Stepwise replacements in a nanobody designed against UPF0102 protein CC_0143

The target is UPF0102 protein CC_0143, used here as the sequence: MAAGVRQSRGTAARKVGRRAEVIAALWLMAKGYRILGFRLATPLGEIDLLAQRGKVLAVVEVKQRTTIEDALDAVKPTQRERLRRAATHLAAHRAGLRDLLVRLDLIAMAPGRPPRHLPDAWGGA

The starting nanobody, numbered sequentially rather than by an antibody scheme, is: QVQLVESGGGLVQAGGSLRLSCAASGLKMKNNIVGWFRQAPGKEREFVAAIADGTFTPYADSVKGRFTISRDNSKNTQYLQMNSLKPEDTAVYYCAAQGPKPHTPPEVWWYWGQGTQVTVSS

Folding the sequences together gives this model.
């Protein structure tokens, strides 16, 4: 990714990403999730969105691309592992979260399409 | 200075209808995410419906098919048409808009109106 394109896209993508994260949060709230936070810093990286429904703690990556299919493919295996470690750290170090089932989710978004929520997007088998 | 003013609440019998209005000043609704939340006594505030960017208009599962959100950009006003009301819909209804502050706690990102009471008698 060229530095000039990345910086321009980074600035525009960051603004769109904030709106995308709010839209993803609205999707989750419509489904009964309580939103616990946005852009949560951990020593192992930033978490886009944190939500809870019942005993599930959803650690949510939000991706917006031109198509839903591109957004579904946007999180690479190395990023998935970092997210898993960040989610585990968050759950272990915040009171009230230790007994919840941590789940890594993806919300994929594209202009003109409803969000697509993949619970347990990269489940271990 | 952002102000959101709700109106249209009241007392209605189960099965009835109400239309809530939210008039905004200090922001343009077409450029912002604006929605409705509600809070029943002794309960946490919950999401009801919103108009988000593009074609996405989320509704809470508990109100889908009964409530319709709409917007009149010329009046900078958003509406919540509530049909087939149930006693469980009794709450203070708040209009809320996403604020510009990029703080970590999400509840500080919303501007809130003062609320309008909706009471549905059985």
């Amino acid at each position: 990714m060229a530095a000039g394109v990345r910086q321009s896209r980074g600035t525009a993508a960051r603004k769109v990403g904030r709106r995308a994260e709010v839209i993803a949060a609205l999707w989750l709230m419509a489904k009964g999730y309580r939103i616990l936070g946005f852009r949560l810093a951990t020593p192992l990286g930033e978490i886009d969105l944190l939500a809870q429904r019942g005993k599930v703690l959803a650690v949510v990556e939000v991706k917006q691309r031109t198509t839903i299919e591109d957004a579904l493919d946007a999180v690479k295996p190395t990023q998935r592992e970092r997210l898993r470690r960040a989610a585990t750290h968050l759950a272990a170090h915040r009171a009230g979260l230790r007994d919840l089932l941590v789940r890594l989710d993806l919300i994929a978004m594209a202009p003109g399409r409803p969000p697509r929520h993949l619970p347990d997007a990269w489940g271990g088998a | 200075q952002v102000q959101l003013v709700e109106s249209g609440g009241g007392l209605v019998q189960a099965g009835g209808s109400l239309r809530l209005s939210c008039a905004a000043s200090g922001l343009k609704m077409k450029n912002n995410i604006v929605g409705w939340f509600r809070q029943a006594p002794g309960k946490e505030r919950e999401f009801v419906a919103a108009i988000a960017d593009g074609t996405f208009t989320p509704y809470a599962d508990s109100v889908k098919g009964r409530f319709t959100i709409s917007r009149d950009n010329s009046k900078n006003t958003q509406y919540l048409q509530m049909n087939s009301l149930k006693p469980e819909d009794t709450a203070v209804y708040y209009c809320a808009a996403q604020g510009p502050k990029p703080h970590t706690p999400p509840e500080v990102w919303w501007y809130w109106g003062q609320g309008t009471q909706v009471t549905v008698s059985s």

All structures and effects on binding below are a prediction model's plausible estimates, and none has been measured.

Round 1 introduces F56L+H103L, which is predicted to boost binding over the starting design. In CDR2, F56 rests against target I23, W27 and P115. The smaller leucine keeps target W27 and meets target P114, while binder D53 and P58 gain contacts with target I23 and W27, respectively. Less bulk may let the loop settle against the target helix. CDR3 position 103 has no stable contact before or after, though its contribution cannot be separated. This variant becomes the current lead.

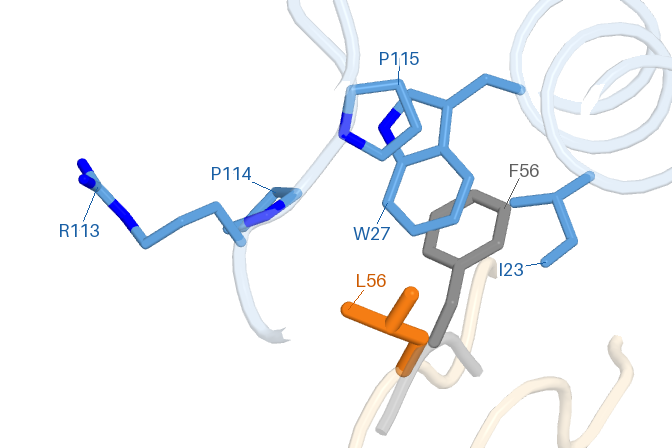
F56L beside target I23, W27, P114 and P115, with the old side chain gray, the new one orange and target residues blue. Each close-up shows one of several predicted models, with close polar atoms joined by dashes; a bond that most other predictions lack is treated as absent in the text.

In round 2, A52L+K101S greatly underperforms the current lead in silico. A52 in CDR2 only grazes target I23 and L26, and K101 in CDR3 has no persistent partner. The variant cannot be placed reliably on the target. Leucine may be too large for the space beside the helix, although an effect of losing the lysine is also possible.

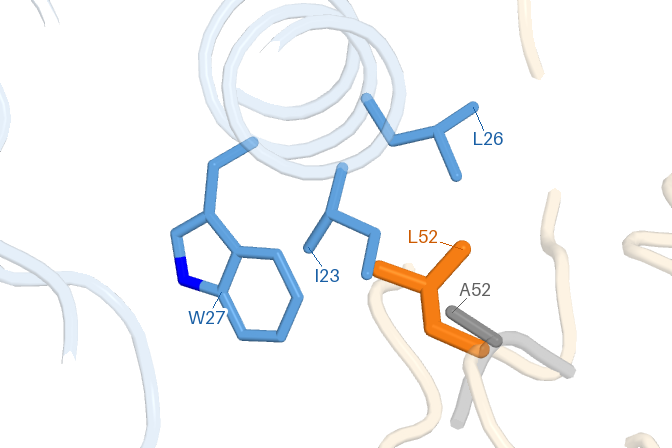
A52L laid onto the earlier design's pose, near target I23, L26 and W27.

Round 3 tests I33L+L56D and is predicted to diminish binding sharply. In the current lead, I33 in CDR1 lies against target R19 and V22, and L56 against target W27 and P114. No credible arrangement emerges for the variant. Aspartate would bring a charge to a largely nonpolar patch, and leucine changes the branching at position 33, so either could be responsible.

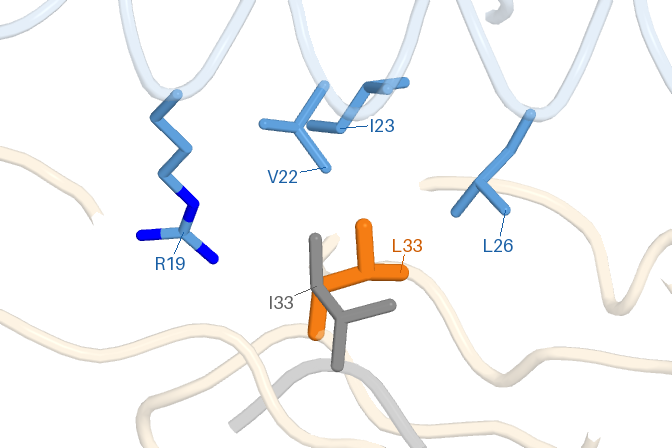
I33L with target R19, V22, I23 and L26.

With D53W+P106E, round 4 underperforms by a wide margin in silico. D53 in CDR2 forms a salt bridge with target R19 and touches target I23. Tryptophan contacts both without the charge pairing and extends to target M109, A110 and P111. In CDR3, E106 loses proline's faint contact with target F38. The nanobody shifts, gaining some contacts but separating I33 from target R19, L56 from target W27 and W110 from target L26. The new contacts apparently do not make up for the displacement.

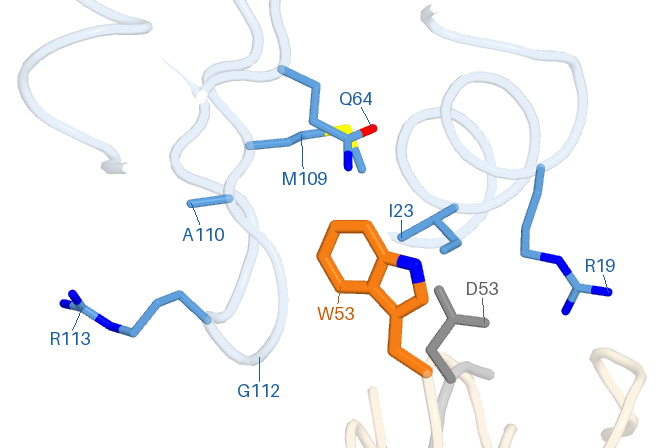
D53W among target R19, I23, M109 and A110.

Round 5 combines A50Y+P102S, a pair predicted to diminish binding severely. A50 in CDR2 sits just within reach of target L26, whereas P102 in CDR3 makes no lasting contact. The variant has no dependable pose, so the cause can only be inferred, but a tyrosine ring probably does not fit where a methyl group already meets the target.

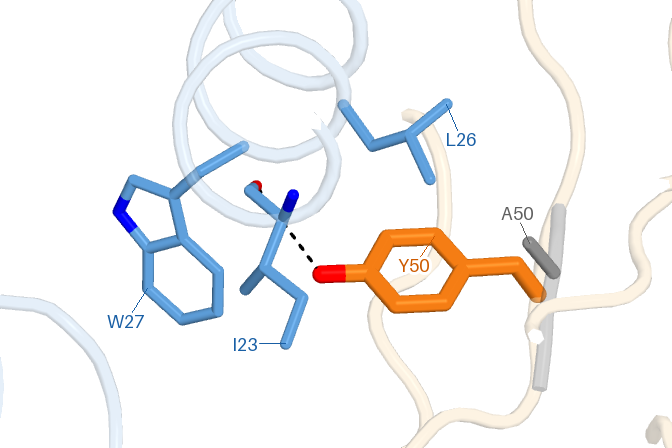
A50Y near target I23, L26 and W27.

The round 6 variant, L56W+W109R, heavily underperforms in silico. W109 in CDR3 covers target V22 and F38, while arginine there holds no steady contact. The nanobody adopts a different pose, in which position 56 leaves target W27 and P114 for target R19, V22 and I23. Losing an aromatic anchor and enlarging CDR2 could each drive this rearrangement.

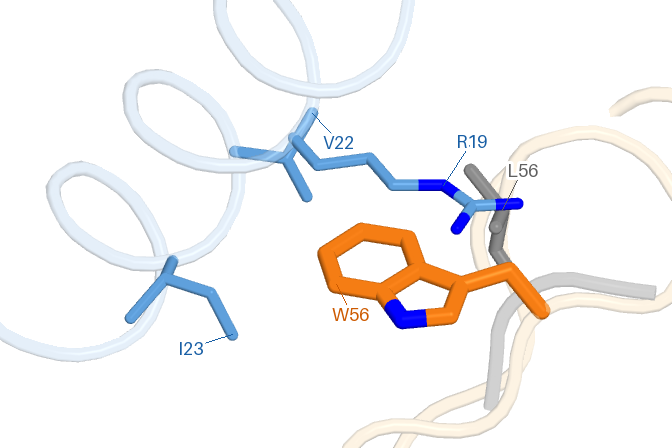
L56W with the old binder laid onto the new pose, beside target R19, V22 and I23.

In round 7, L56Y+Q98H is predicted to diminish binding greatly. Y56 touches target I23, W27 and P115, as the original phenylalanine does, and H98 in CDR3 retains glutamine's contact with target V22. The pose shifts, bringing A50 against target L26 but parting P58 from target W27. This partial reversal of round 1 suggests that a ring at position 56 hinders the seating of CDR2, though histidine may contribute.

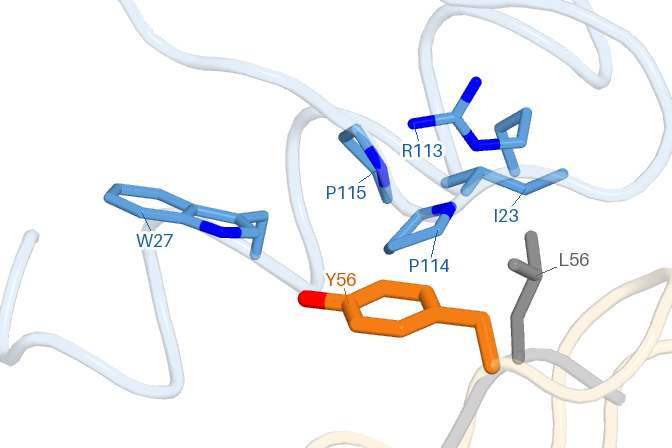
L56Y alongside target I23, W27 and P115.

Round 8 applies D53W+L103R, which strongly underperforms in silico. W53 again lies against target R19 and I23 without a salt bridge, and R103, like the leucine, finds no stable partner. As the nanobody moves, I33 trades target R19 for target L26, and L56 picks up target I23. Both D53W variants shift and fare poorly, pointing to tryptophan's bulk as a likely cause.

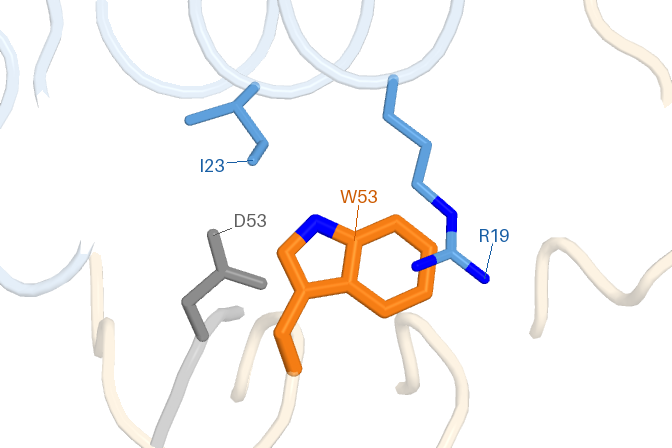
D53W next to target R19 and I23.

I33L+T104G, in round 9, is predicted to diminish binding. L33 keeps target V22 but exchanges target R19 for L26, and G104 in CDR3 brushes target F38, where threonine has no steady contact. In the shifted pose, L56 leaves target W27 for target R113. Even a change between isomers may alter how the nanobody aligns along the helix, although glycine could also loosen CDR3.

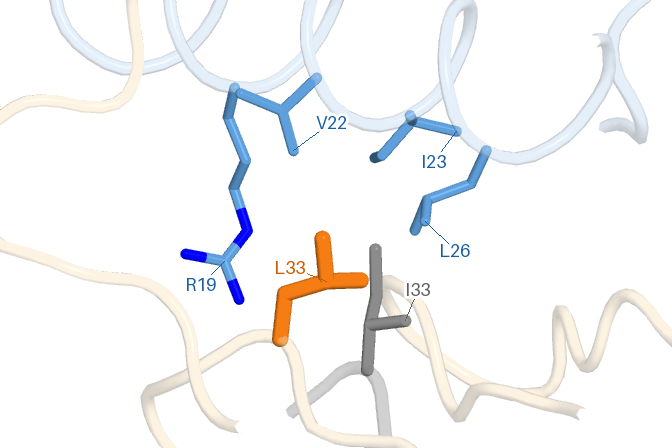
I33L beside target R19, V22, I23 and L26.

Round 10 brings A50M+P102D, and the variant underperforms badly in silico. No trustworthy complex is obtained, so new contacts cannot be described. P102 has no regular target contact to lose, while A50 lightly touches target L26. As in round 5, crowding at position 50 is a plausible explanation, with the added charge at position 102 another possibility.

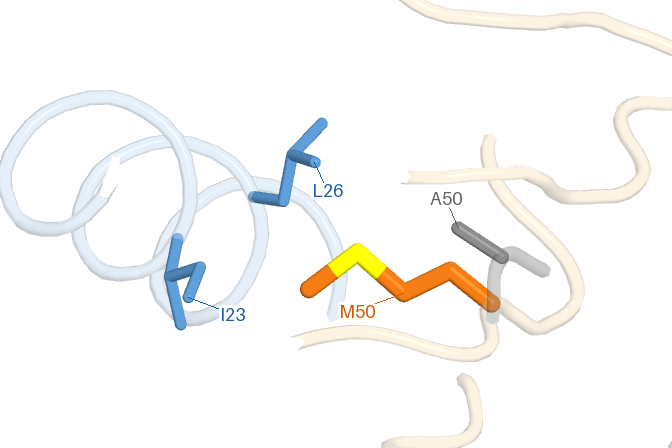
A50M near target I23 and L26.

For round 11, N31R+L56S is predicted to leave binding about unchanged. In CDR1, the backbone hydrogen bond between N31 and target R19 gives way to a glancing contact, and S56 only skims target I23, W27 and P115. D53 also loses target I23. However, A52 gains a backbone hydrogen bond to target R19 and T55 meets target G112, which may offset these losses. The current lead is still the round 1 design.

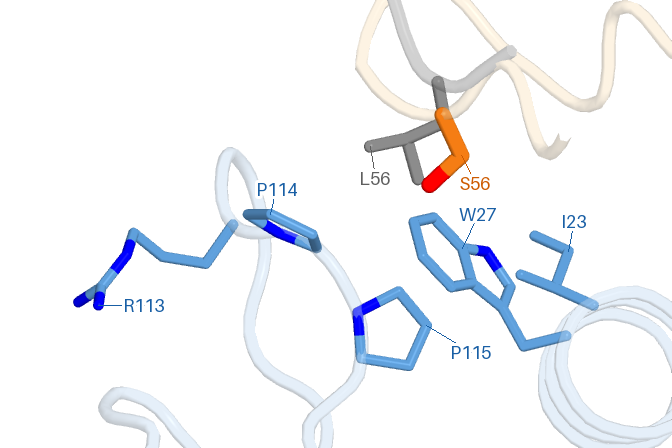
L56S with target I23, W27, P114 and P115.

Round 12 changes adjacent CDR2 residues with P58A+Y59R and greatly underperforms in silico. P58 nestles against target L26 and W27, while Y59 makes marginal contact with target A30. The variant's placement is too uncertain to interpret. Proline offers both a nonpolar ring and a restrained backbone, which alanine would forfeit, though arginine may do harm as well.

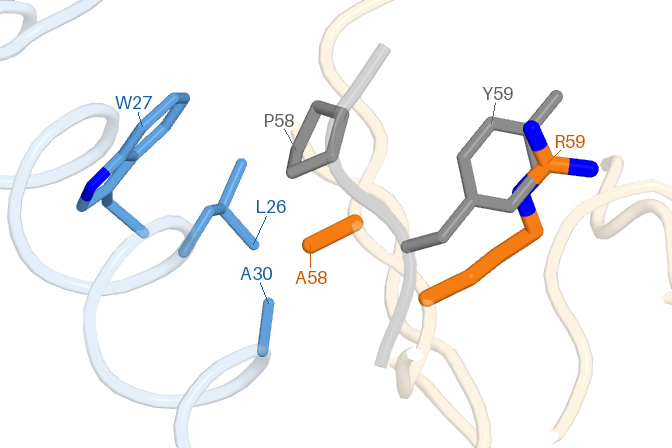
P58A+Y59R opposite target L26, W27 and A30.

At the same positions, round 13 tries P58N+Y59F, which is predicted to diminish binding steeply. Again no reliable pose results. Phenylalanine preserves the ring of Y59, so suspicion falls mainly on placing a polar asparagine against hydrophobic target L26 and W27.

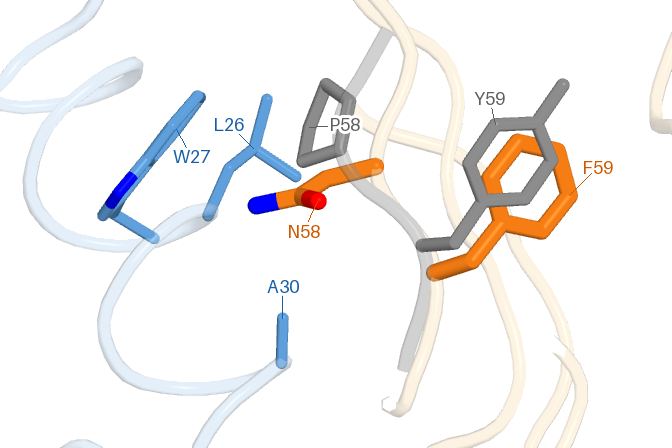
P58N+Y59F opposite target L26, W27 and A30.

In round 14, I33L+P100L underperforms in silico by a large margin. L100 in CDR3 gains a contact with target R18 that proline lacks, but the pose shifts and L33 again takes target V22 and L26 instead of R19 and V22. Every variant containing I33L fares worse, suggesting that isoleucine's shape matters here, although that replacement is never tested alone.

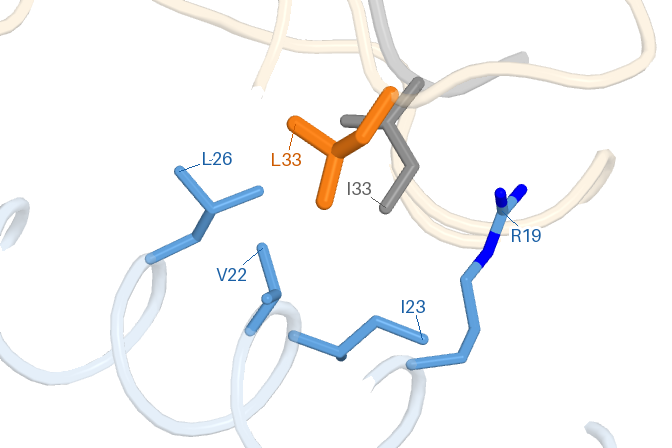
I33L near target R19, V22, I23 and L26.

Round 15 alters CDR1 with N32Y+I33D and is predicted to diminish binding drastically. N32 has only a slight contact with target R19, and the variant finds no convincing position. Aspartate at position 33 would replace hydrophobic packing against target V22 with a charge that is costly to bury, and nearby target R19 apparently does not compensate. The tyrosine's share is unknown.

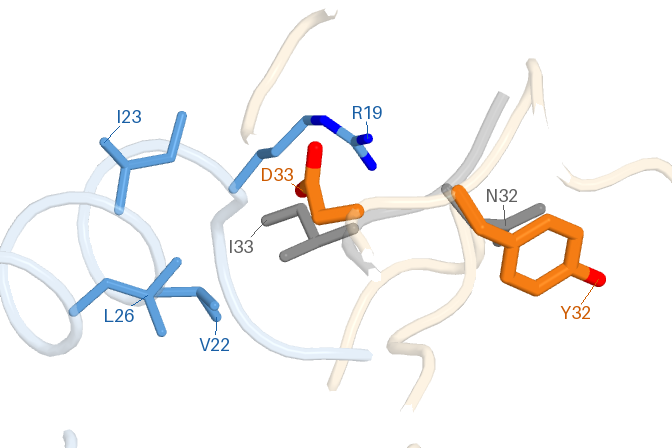
N32Y+I33D laid onto the earlier design's pose, with target R19, V22, I23 and L26.

The round 16 pair, P58S+T104A, severely underperforms in silico. T104 has no consistent target partner in the current lead, and the variant yields no well-defined complex. Alanine, asparagine and serine at position 58 all accompany this result, strengthening the inference that proline is needed against target L26 and W27.

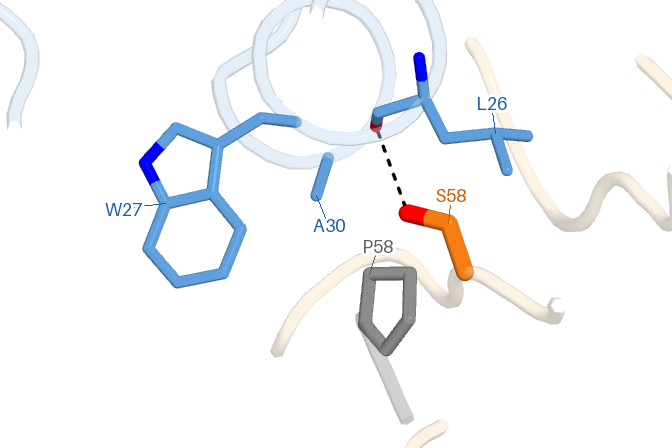
P58S beside target L26, W27 and A30.

Round 17 places L103F+P106Y in CDR3 and roughly matches the current lead in silico. Unlike the leucine, F103 lies against target R18 and F38. Y106 replaces a faint touch on target F38 with contacts to target L40 and R94, including a hydrogen bond to the latter, and binder V108 gains target F38. The contacts do not explain why this broader interface brings no advantage. Neither replacement is kept.

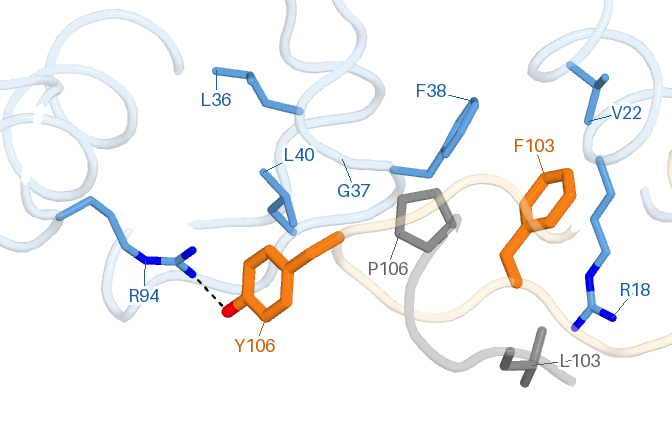
L103F+P106Y among target R18, F38, L40 and R94.

In round 18, L56P+P102S is predicted to boost binding. P56 gives up target W27 and lies along the target loop at G112, R113 and P114, while S102 lightly touches target R18. G54 gains a backbone-to-backbone hydrogen bond with target G112, and T55 meets target I23. D53 loses target I23 and exchanges its salt bridge with target R19 for a backbone hydrogen bond. Proline may hold CDR2 in a shape that suits the target loop, but neither replacement is isolated. The presence of P102S here also suggests that A50Y is the main liability in round 5. Both new replacements are carried forward.

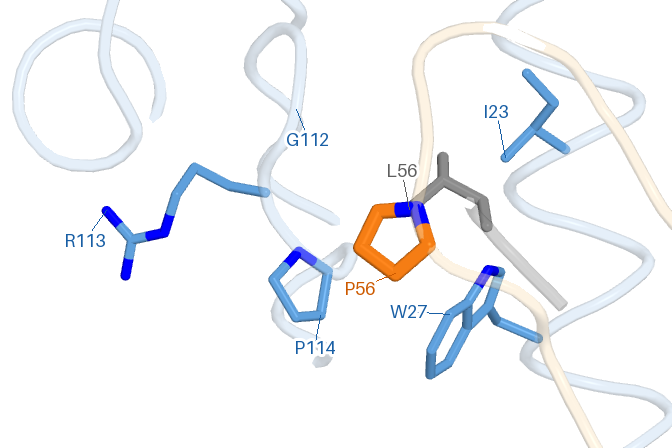
L56P with target I23, W27, G112, R113 and P114.

The best design overall is that of round 18, which carries F56P+P102S+H103L relative to the start and outperforms it in silico, with an interface predicted at moderate confidence. Its sequence is: QVQLVESGGGLVQAGGSLRLSCAASGLKMKNNIVGWFRQAPGKEREFVAAIADGTPTPYADSVKGRFTISRDNSKNTQYLQMNSLKPEDTAVYYCAAQGPKSLTPPEVWWYWGQGTQVTVSS

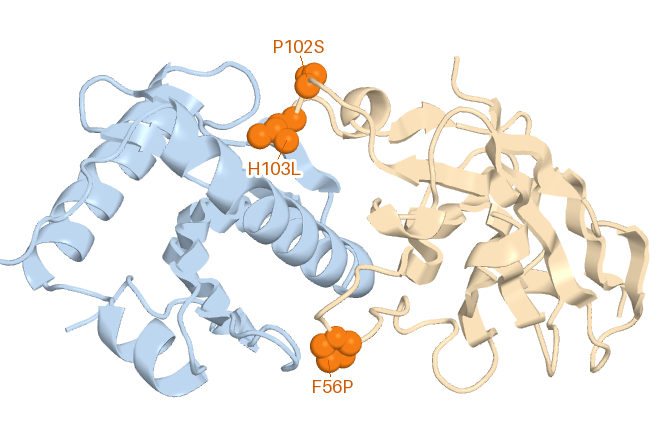
The whole final complex, with the target pale blue, the binder pale orange and side chains that differ from the start as orange spheres.

The predictions favor a binder that closely covers the nonpolar helical face formed by target V22, I23, L26, W27, M29 and A30. The preferred side chains are a beta-branched isoleucine at 33, small alanines at 50 and 52, and proline at 58. Aromatic residues extend this surface: framework F37 and F47 both meet target M29, W110 meets target L26, and W109 spans target V22, M29, I35 and F38. At position 56, the best designs carry proline or leucine, and serine appears tolerated.

Around this core, the modelled polar contacts rely on backbone hydrogen bonds, linking D53 to target R19, G54 to target G112, D61 to target A30, and binder residues 99 to 101 to target R18. Binder L103, T104 and P106 lie along the target strand at F38, G37 and I35, respectively.

Because all replacements come in pairs, preferences at single positions remain inferences. The predictions disfavor larger side chains at 50 and 52, tryptophan at 53, aromatic rings or aspartate at 56, and loss of I33, P58 or W109. They favor a snug fit of CDR2 against the target helix and loop over added bulk that merely reaches more of the target.